One histidine gives this site much of its character: an aromatic, polar side chain next to the cysteine that typically does the chemistry in rhodanese-type proteins, with two arginines close behind it in the chain. The target is a rhodanese-related sulfurtransferase from Bacteroidota, and its sequence is MKKIITIFLLSFSAGTALHAQQMYVQTHSDKIAVTPAIEKKLLNDIAQGKAYLVDVRTPEEYNLKHLKYAANINIKSADFADQVKKLDKNKQVYLYCHSGNRSGRAADSLQTLGYHLSYNIGALDSLTKAGFPVQ
The histidine is His98, and the arginines are Arg102 and Arg105. Lysines such as Lys76 add more positive charge, while Leu64, Met23 and Phe12 offer greasy surface. The binder is a small helical protein of 93 residues, and it starts as QPPPPRPYSEDEVFDDLYDEMIENIPPEELKKVLEFGSEFDKELKKRYKYERKKLGIPASPDPNDPEANKKGYEKLYKLLRKLFPETLEKMAQ

Structure prediction before any mutation:
């Protein structure tokens, strides 16, 4: 048993074992609805530095196109938790990615790290079409 | 407050596989994907759903059959990797 557990832990990256289990059961936050009224408040708060806008995609994706004011914190980077710990826990954190999947997982991870005001706002293209400025 | 656990939907399975693929494509192809925006994602997903049905692979995982889910996931990823360059070439015309 301990020999099998050691091999299991050594042969698993943290993502591989959890990924296979996630196909059976959803393990990330669903997207919250960004209505026009909520959007206006979000954009104002983000522009004023009262809330964070975080792009959890790869740097390559971010550098090609991202929302204005977004900081890039790649959910799959080895130092993701260290980067998140620099954020003020008392501010809201709005997370987006390409499709909303990575940002849902990021919202769950932030909640585990004590960031209880973290929210998945979904997909870059949907937010752009809703009026979020792009760079 | 994380939501209660539930099986992935077909769209969530596709998005998960797509995210994994994006990490493994060349930068020049990634640039094209982002330039096309959601229209590329929509076309690729349409082709994926059509071919998945032809192959008889379930749309969503069965929580009672983890071995079938693993094999299905691997088949769907291979399908997506095949469809990606074909879709990119079609949309670049």
């Amino acid at each position: 048993m301990k020999k099998i557990i050691t091999i299991f832990l050594l042969s698993f990256s943290a993502g591989t074992a959890l990924h296979a289990q996630q196909m059976y059961v959803q393990t990330h936050s669903d997207k919250i609805a960004v209505t026009p009224a909520i959007e206006k408040k979000l954009l104002n708060d983000i522009a004023q530095g009262k809330a964070y806008l975080v792009d959890v995609r790869t740097p390559e994706e971010y550098n090609l196109k991202h929302l204005k004011y977004a900081a890039n914190i790649n959910i799959k980077s080895a130092d993701f938790a260290d980067q998140v710990k620099k954020l003020d826990k008392n501010k809201q954190v709005y997370l987006y990615c390409h499709s909303g999947n990575r940002s849902g997982r990021a919202a769950d991870s932030l909640q585990t790290l004590g960031y209880h005001l973290s929210y998945n706002i979904g997909a870059l293209d949907s937010l752009t079409k809703a009026g979020f400025p792009v760079q | 407050q994380p939501p209660p656990p539930r099986p992935y939907s077909e769209d969530e399975v596709f998005d998960d596989l797509y995210d994994e693929m994006i990490e493994n494509i060349p930068p020049e192809e990634l640039k094209k994907v982002l330039e096309f925006g959601s229209e590329f994602d929509k076309e690729l997903k349409k082709r994926y759903k059509y071919e998945r049905k032809k192959l008889g692979i379930p749309a969503s995982p069965d929580p009672n059959d983890p071995e079938a889910n693993k094999k299905g996931y691997e088949k769907l990823y291979k399908l997506l990797r095949k469809l990606f360059p074909e879709t990119l070439e079609k949309m670049a015309q």
No structure or binding effect described here has been measured; all of them are computed predictions. Each trial alters the best design so far and is compared with it.

When the binder's Pro61, in a loop, is replaced by Trp, does predicted binding to the target improve? Yes, it is predicted to improve, and Pro61 to Trp is carried forward. Pro61 rests against the target's Met23 and Tyr24, yet Trp61 makes no lasting contact with the target, and the binder settles in a shifted position. The local contacts therefore don't explain the gain.

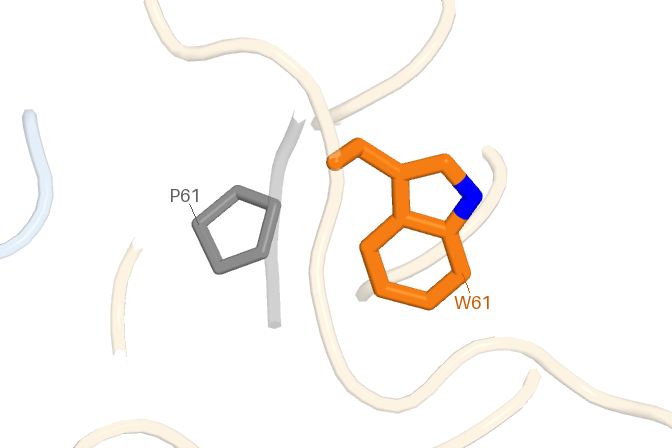
Pro61 to Trp, with the old side chain in gray and the new one in orange, the old binder laid onto the new pose; no target residue is close enough to be drawn. Here and below, any dashes link polar atoms that lie close in one sampled model; only those that persist from model to model count as bonds in the text.

Weaker or stronger: the binder with both Asp16 to Glu in helix 1 and Asp41 to Ala in helix 3? Weaker, by prediction, so neither replacement is kept. Asp16 hydrogen-bonds to the target's Asn101, pairs with Arg105 and touches Met23; Glu16 keeps only the Arg105 salt bridge. Asp41 hydrogen-bonds to His98, and Ala41 cannot. Lost polar contacts probably contribute, but the trial cannot divide the blame.

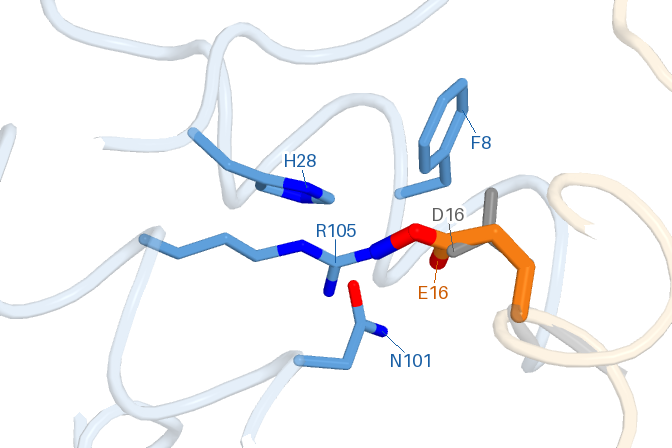
Asp16 to Glu, with the old binder laid onto the new pose, near the target's Phe8, His28, Asn101 and Arg105.

Where does Glu39 to Arg, in helix 3, stand relative to the best design so far? Level with it, the prediction says, so the design stays as it was. Glu39 only grazes the target's Lys129, and Arg39 has no lasting contact. Reversing the charge here seems to cost little, perhaps because so slight a contact contributes little attraction.

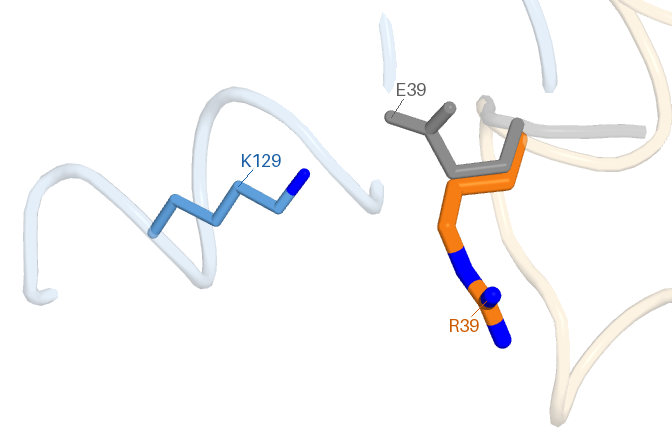
Glu39 to Arg, near the target's Lys129.

What would you expect if Arg6, in the loop near the start of the binder, became Phe? Expect weaker binding, according to the prediction; Arg6 stays. In the best design so far, Arg6 makes only a faint contact with the target's Val25, and Phe6 makes none that lasts. So small a change in contact doesn't account for the loss.

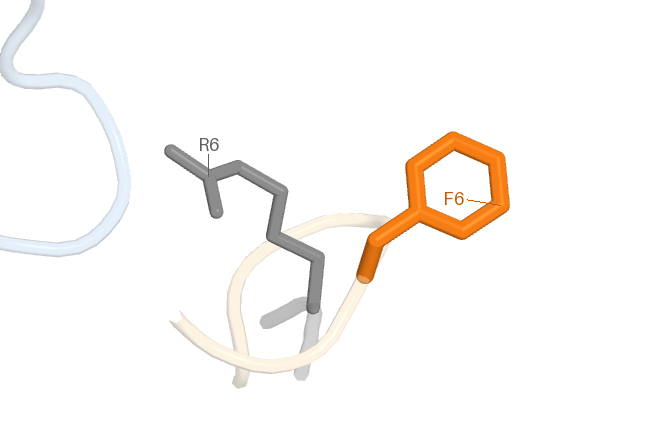
Arg6 to Phe, with the old binder laid onto the new pose; no target residue is close enough to be drawn.

Would Leu30 to Met, in helix 2, help this binder engage the target? Yes, it is predicted to help, and Met30 is carried forward. Leu30 lies against the target's Glu60, Glu61 and Leu64; Met30 keeps the last two. Around it, the binder's Ile22 now meets His98, Glu23 pairs with Arg102, and Glu74 touches Leu18. The benefit may come from these neighbors more than from Met30 itself.

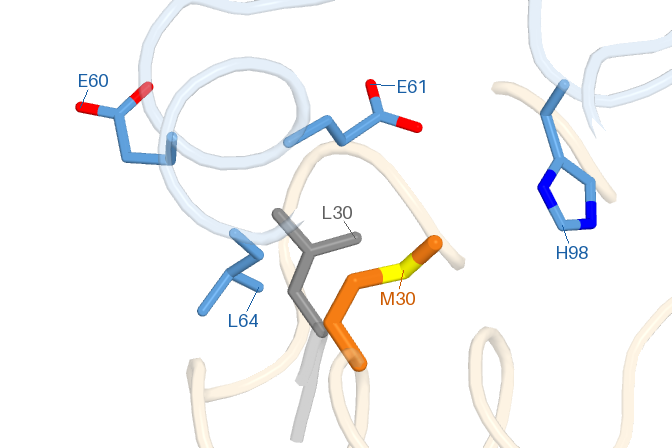
Leu30 to Met, near the target's Glu60, Glu61, Leu64 and His98.

Does predicted binding improve when Glu20 to Thr, in helix 1, is combined with Ile25 to Gln, in the loop that follows? No, it is predicted to decline sharply, and both replacements are dropped. Glu20 lightly touches the target's Ala17 and Lys76, whereas Thr20 grazes His19. Residue 25 has no steady target contact in either form. Losing a negative charge near Lys76 may hurt, but the paired change leaves the cause open.

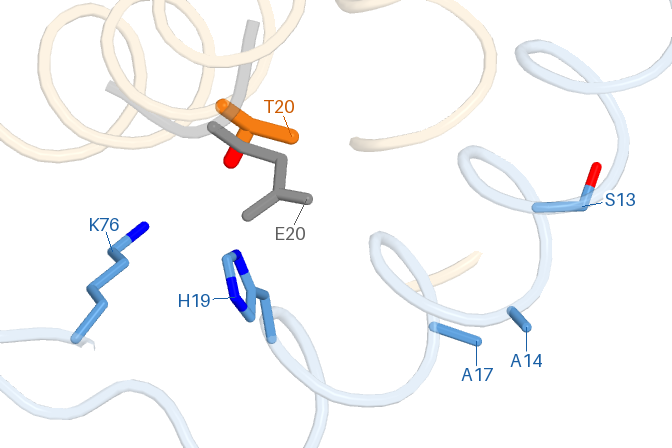
Glu20 to Thr, near the target's Ser13, Ala14, Ala17, His19 and Lys76.

Weaker or stronger: the binder with Glu39 to Trp, back in helix 3? Much weaker, in the prediction, so Glu39 remains. Its only target contact is that faint one with Lys129. With Trp39 the model cannot place the binder reliably, so there are no trustworthy new contacts to read. The large aromatic side chain may be poorly accommodated here, where Arg was tolerated.

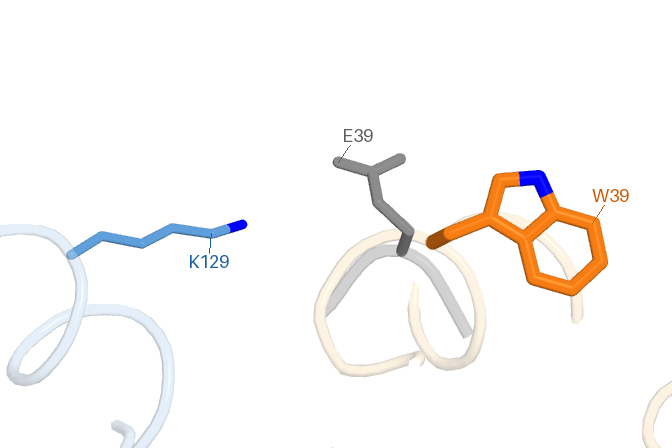
Glu39 to Trp, with the variant laid onto the earlier design's pose, near the target's Lys129.

And where does Pro4 to Arg, in the binder's first loop, stand? Level with the best design so far, as predicted, and it is not adopted. Neither Pro4 nor Arg4 has a steady contact with the target. A replacement away from the interface has little to gain or lose there, which fits the result.

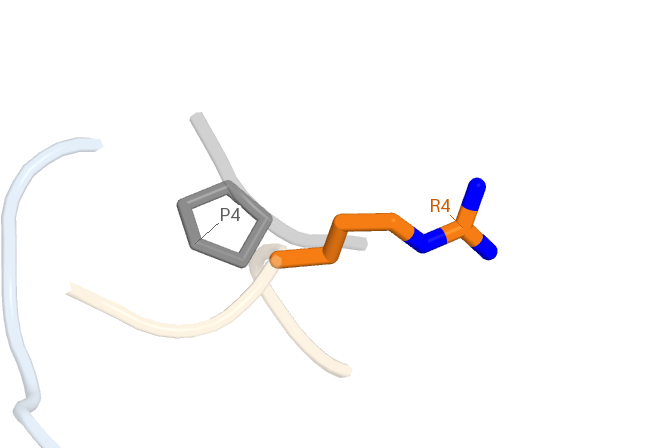
Pro4 to Arg, with the old binder laid onto the new pose; no target residue is close enough to be drawn.

What would you expect from Gly37 to Glu, in the loop before helix 3? Expect much weaker binding, on the model's evidence; Gly37 stays. Gly37 lies lightly against the target's Asp125, and Glu37 puts a second negative charge beside it. Repulsion is a likely contributor. The binder also loses contacts from Asp15 to Asn101 and from Met30 to Glu61.

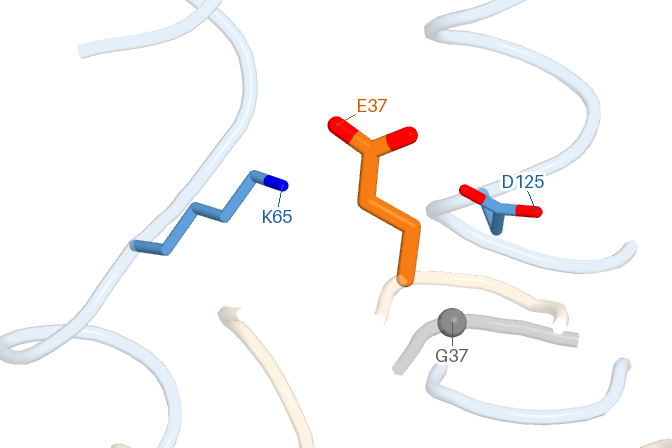
Gly37 to Glu, near the target's Lys65 and Asp125.

Would Ile22 to Trp, in helix 1, help the binder engage the target, given that His98 is right there? No, it is predicted to hinder engagement badly, and Ile22 is retained. Ile22 packs against His98, but the Trp22 version has no reliably modelled position. Trp may simply be too bulky for the space Ile occupies.

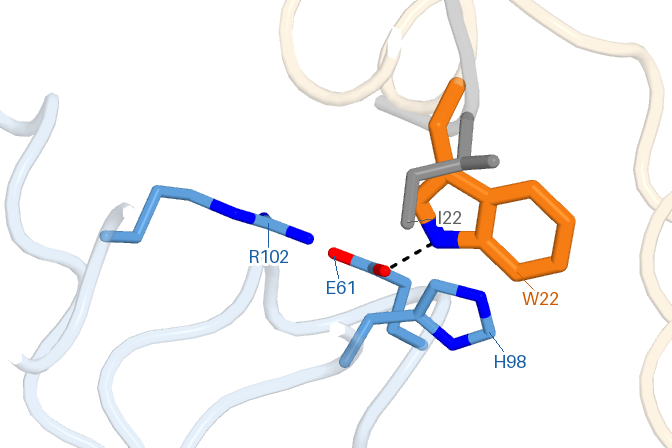
Ile22 to Trp, near the target's Glu61, His98 and Arg102.

Does Pro66 to Leu, in helix 4, improve predicted binding? No, it is predicted to be on a par, so Pro66 stays. Neither side chain makes a steady target contact. The binder's Glu74 does lose its touch on the target's Leu18, which suggests that this contact is not decisive by itself.

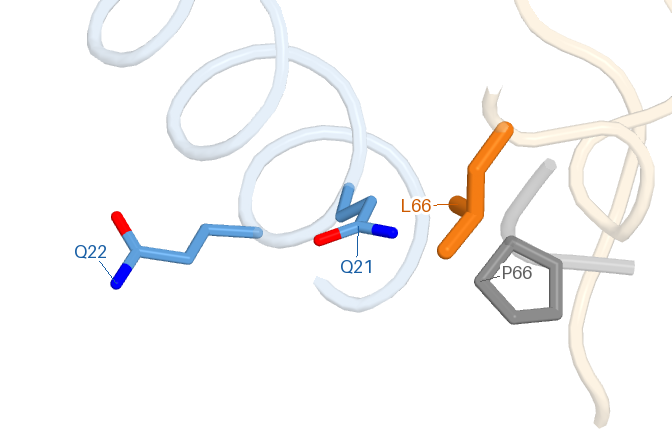
Pro66 to Leu, near the target's Gln21 and Gln22.

Weaker or stronger: the binder with Glu74 to Ile, also in helix 4? Weaker, by the model's reckoning, and Glu74 is kept. Glu74 lies against the target's Leu18; Ile74 has no steady contact, although the binder's Asn24 gains Phe12 and Trp61 gains Met23. Since the previous trial lost the Leu18 contact without a penalty, the contacts don't fully explain this one.

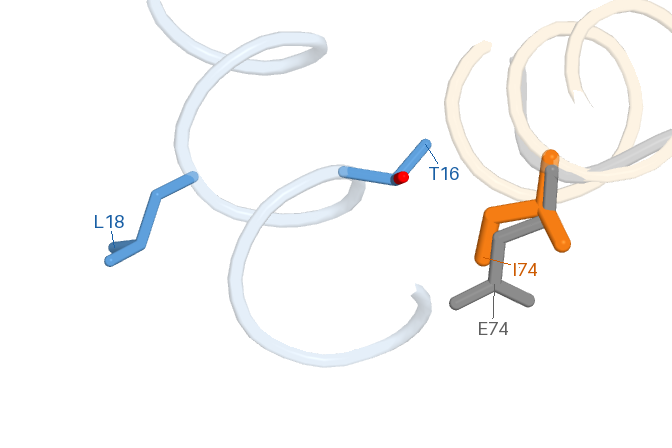
Glu74 to Ile, near the target's Thr16 and Leu18.

Where does Leu17 to Trp, in helix 1, stand relative to the best design so far? Far behind it, the prediction says, so Leu17 remains. Leu17 has no steady target contact, and Trp17 merely grazes His19. Elsewhere, the binder's Ile22 leaves His98, and Glu23 loses both Thr58 and its salt bridge to Arg102. The added bulk may disturb how helix 1 sits.

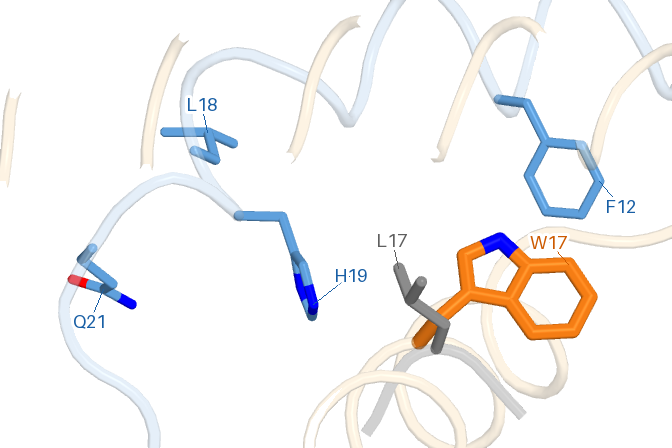
Leu17 to Trp, near the target's Phe12, Leu18, His19 and Gln21.

What would you expect if Glu20 alone became Lys? Expect much weaker binding, the prediction indicates; Glu20 stays. Its light contacts with Ala17 and Lys76 give way to a faint one with Gln21. A positive charge suits this lysine-bearing neighborhood less well, a plausible part of the cause. Asp16 also loses both its hydrogen bond to Asn101 and its salt bridge to Arg105.

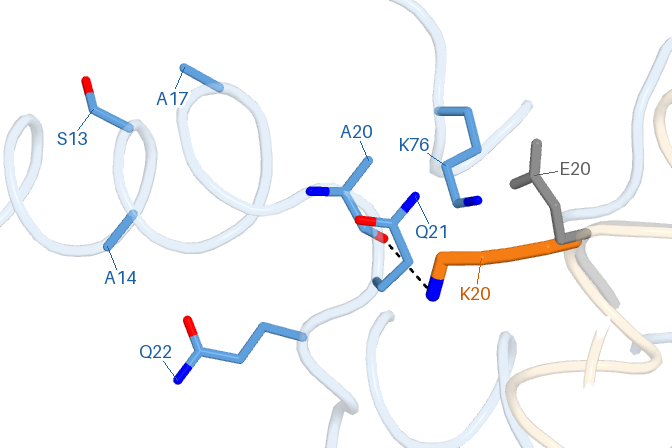
Glu20 to Lys, near the target's Ser13, Ala14, Ala17, Ala20, Gln21, Gln22 and Lys76.

Would Glu20 to Arg together with Asn24 to Ser, both in helix 1, help engagement? No, the pair is predicted to hinder it severely, and neither is kept. Arg20 only grazes the target's Gln22 and Met23, and residue 24 makes no steady contact before or after. The binder's Glu23 loses Thr58 and Arg102. The positive charge at position 20 is again a plausible problem, though Ser24 may share the blame.

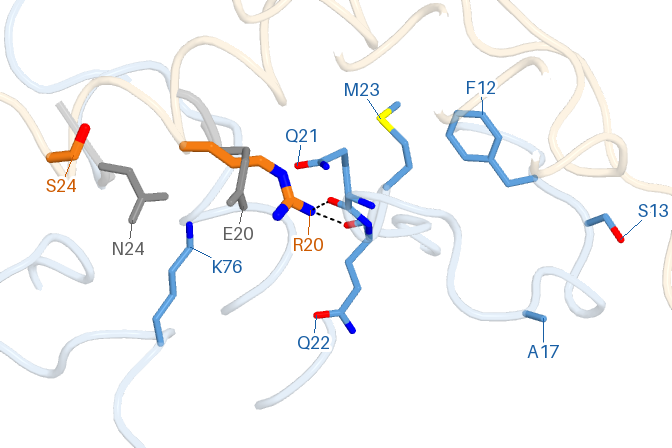
Glu20 to Arg and Asn24 to Ser, near the target's Phe12, Ser13, Ala17, Gln21, Gln22, Met23 and Lys76.

Does predicted binding improve when Asp16 becomes Leu? No, it is predicted to fall steeply, so Asp16 stays. Asp16 hydrogen-bonds to Asn101 and forms a salt bridge with Arg105. Leu16 packs against Met23 instead, but an uncharged, nonpolar side chain can replace neither polar link, which probably matters more.

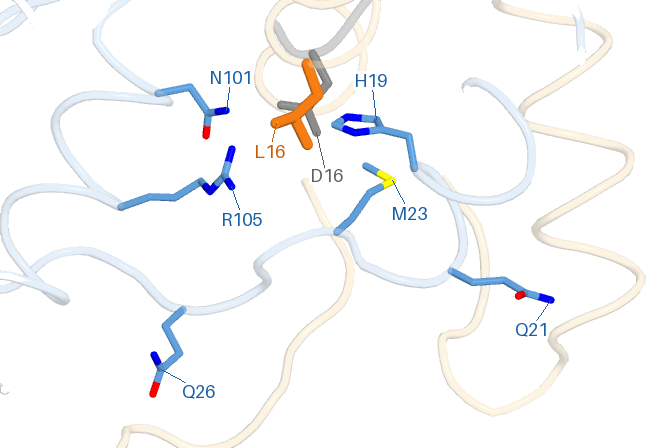
Asp16 to Leu, near the target's His19, Gln21, Met23, Gln26, Asn101 and Arg105.

Weaker or stronger: the binder with Tyr8 to Gln in the first loop and Met30 to Tyr in helix 2? Stronger, in the prediction, and both are carried forward. Tyr8 gives up a hydrogen bond to the backbone of the target's Tyr24, and Gln8 only grazes Gln21 and Arg105. Tyr30 keeps Met30's contacts with Glu61 and Leu64, adds packing on His98, and hydrogen-bonds to Arg57, Glu61 and His98. Its mix of aromatic and polar character probably helps, but the pair is not separated here.

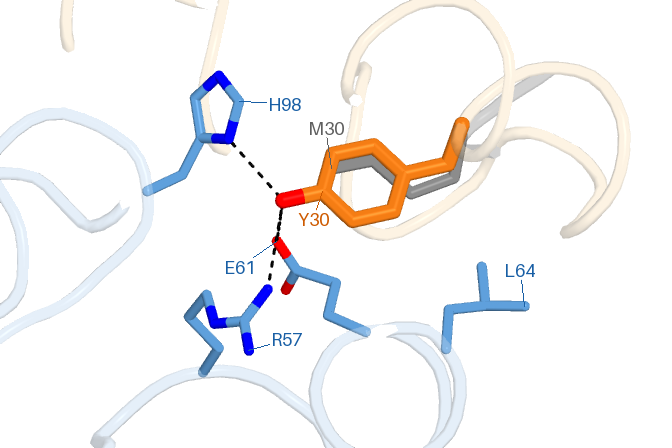
Met30 to Tyr, near the target's Arg57, Glu61, Leu64 and His98.

Where, then, does Tyr30 to Ala stand? Far behind the best design so far, as predicted, so Tyr30 stays. Ala30 is too small to reproduce Tyr30's packing and lacks its polar group, and the model no longer finds a dependable position for the binder. This supports Tyr30 as an important part of the predicted interface.

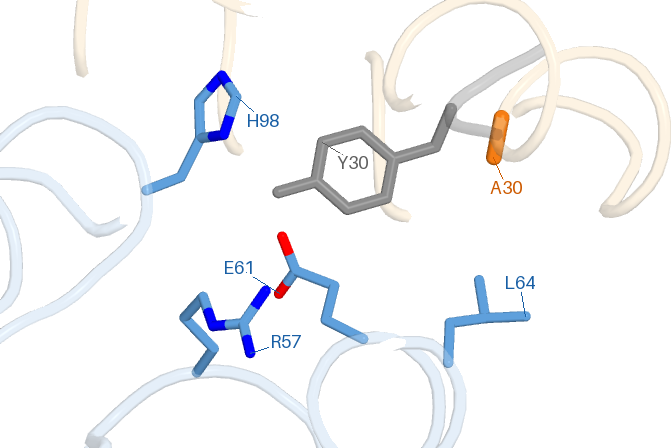
Tyr30 to Ala, near the target's Arg57, Glu61, Leu64 and His98.

The overall best design carries Gln8, Tyr30 and Trp61, and is predicted to bind far better than the start: QPPPPRPQSEDEVFDDLYDEMIENIPPEEYKKVLEFGSEFDKELKKRYKYERKKLGIPASWDPNDPEANKKGYEKLYKLLRKLFPETLEKMAQ

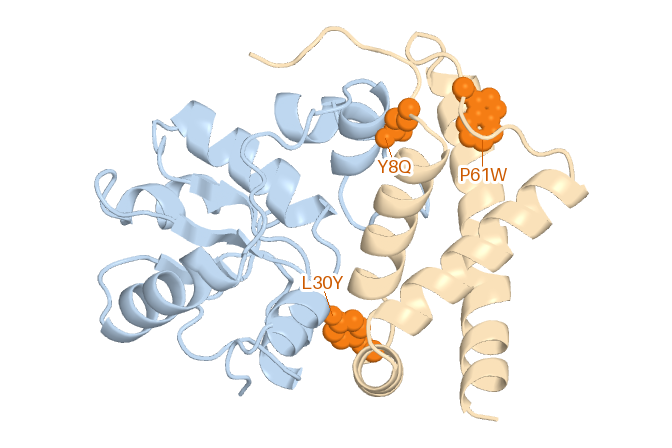
The whole final complex, with the target in pale blue, the binder in pale orange, and the side chains that differ from the start as orange spheres.

What does this target want from a binder? The predictions favor a negatively charged helix 1 facing its positive patch. Asp16 reaches Asn101 and Arg105, Asp19 reaches Asn101 and Arg102, and Glu23 reaches Lys76 and Arg102. At position 16, Leu fares far worse; Glu fares worse too, but only alongside the loss of Asp41. Position 20 favors Glu: Lys alone is sharply worse, and Thr and Arg are too, each with a second replacement.

Near His98, position 30 favors a side chain that can both pack and hydrogen-bond. Met improves on Leu, Tyr comes out ahead in a paired trial, and Ala loses heavily. Position 22 favors Ile over Trp. Asp41 and Tyr18 also hydrogen-bond to His98 in the final model, though neither is tested alone. Beside Asp125, avoid adding negative charge at position 37.

Finally, be wary of bulk: Trp is predicted to be costly at positions 17, 22 and 39, yet helpful at 61 for reasons the contacts don't reveal. Positions 4 and 66 tolerate the single replacements tried, but offer no predicted gain.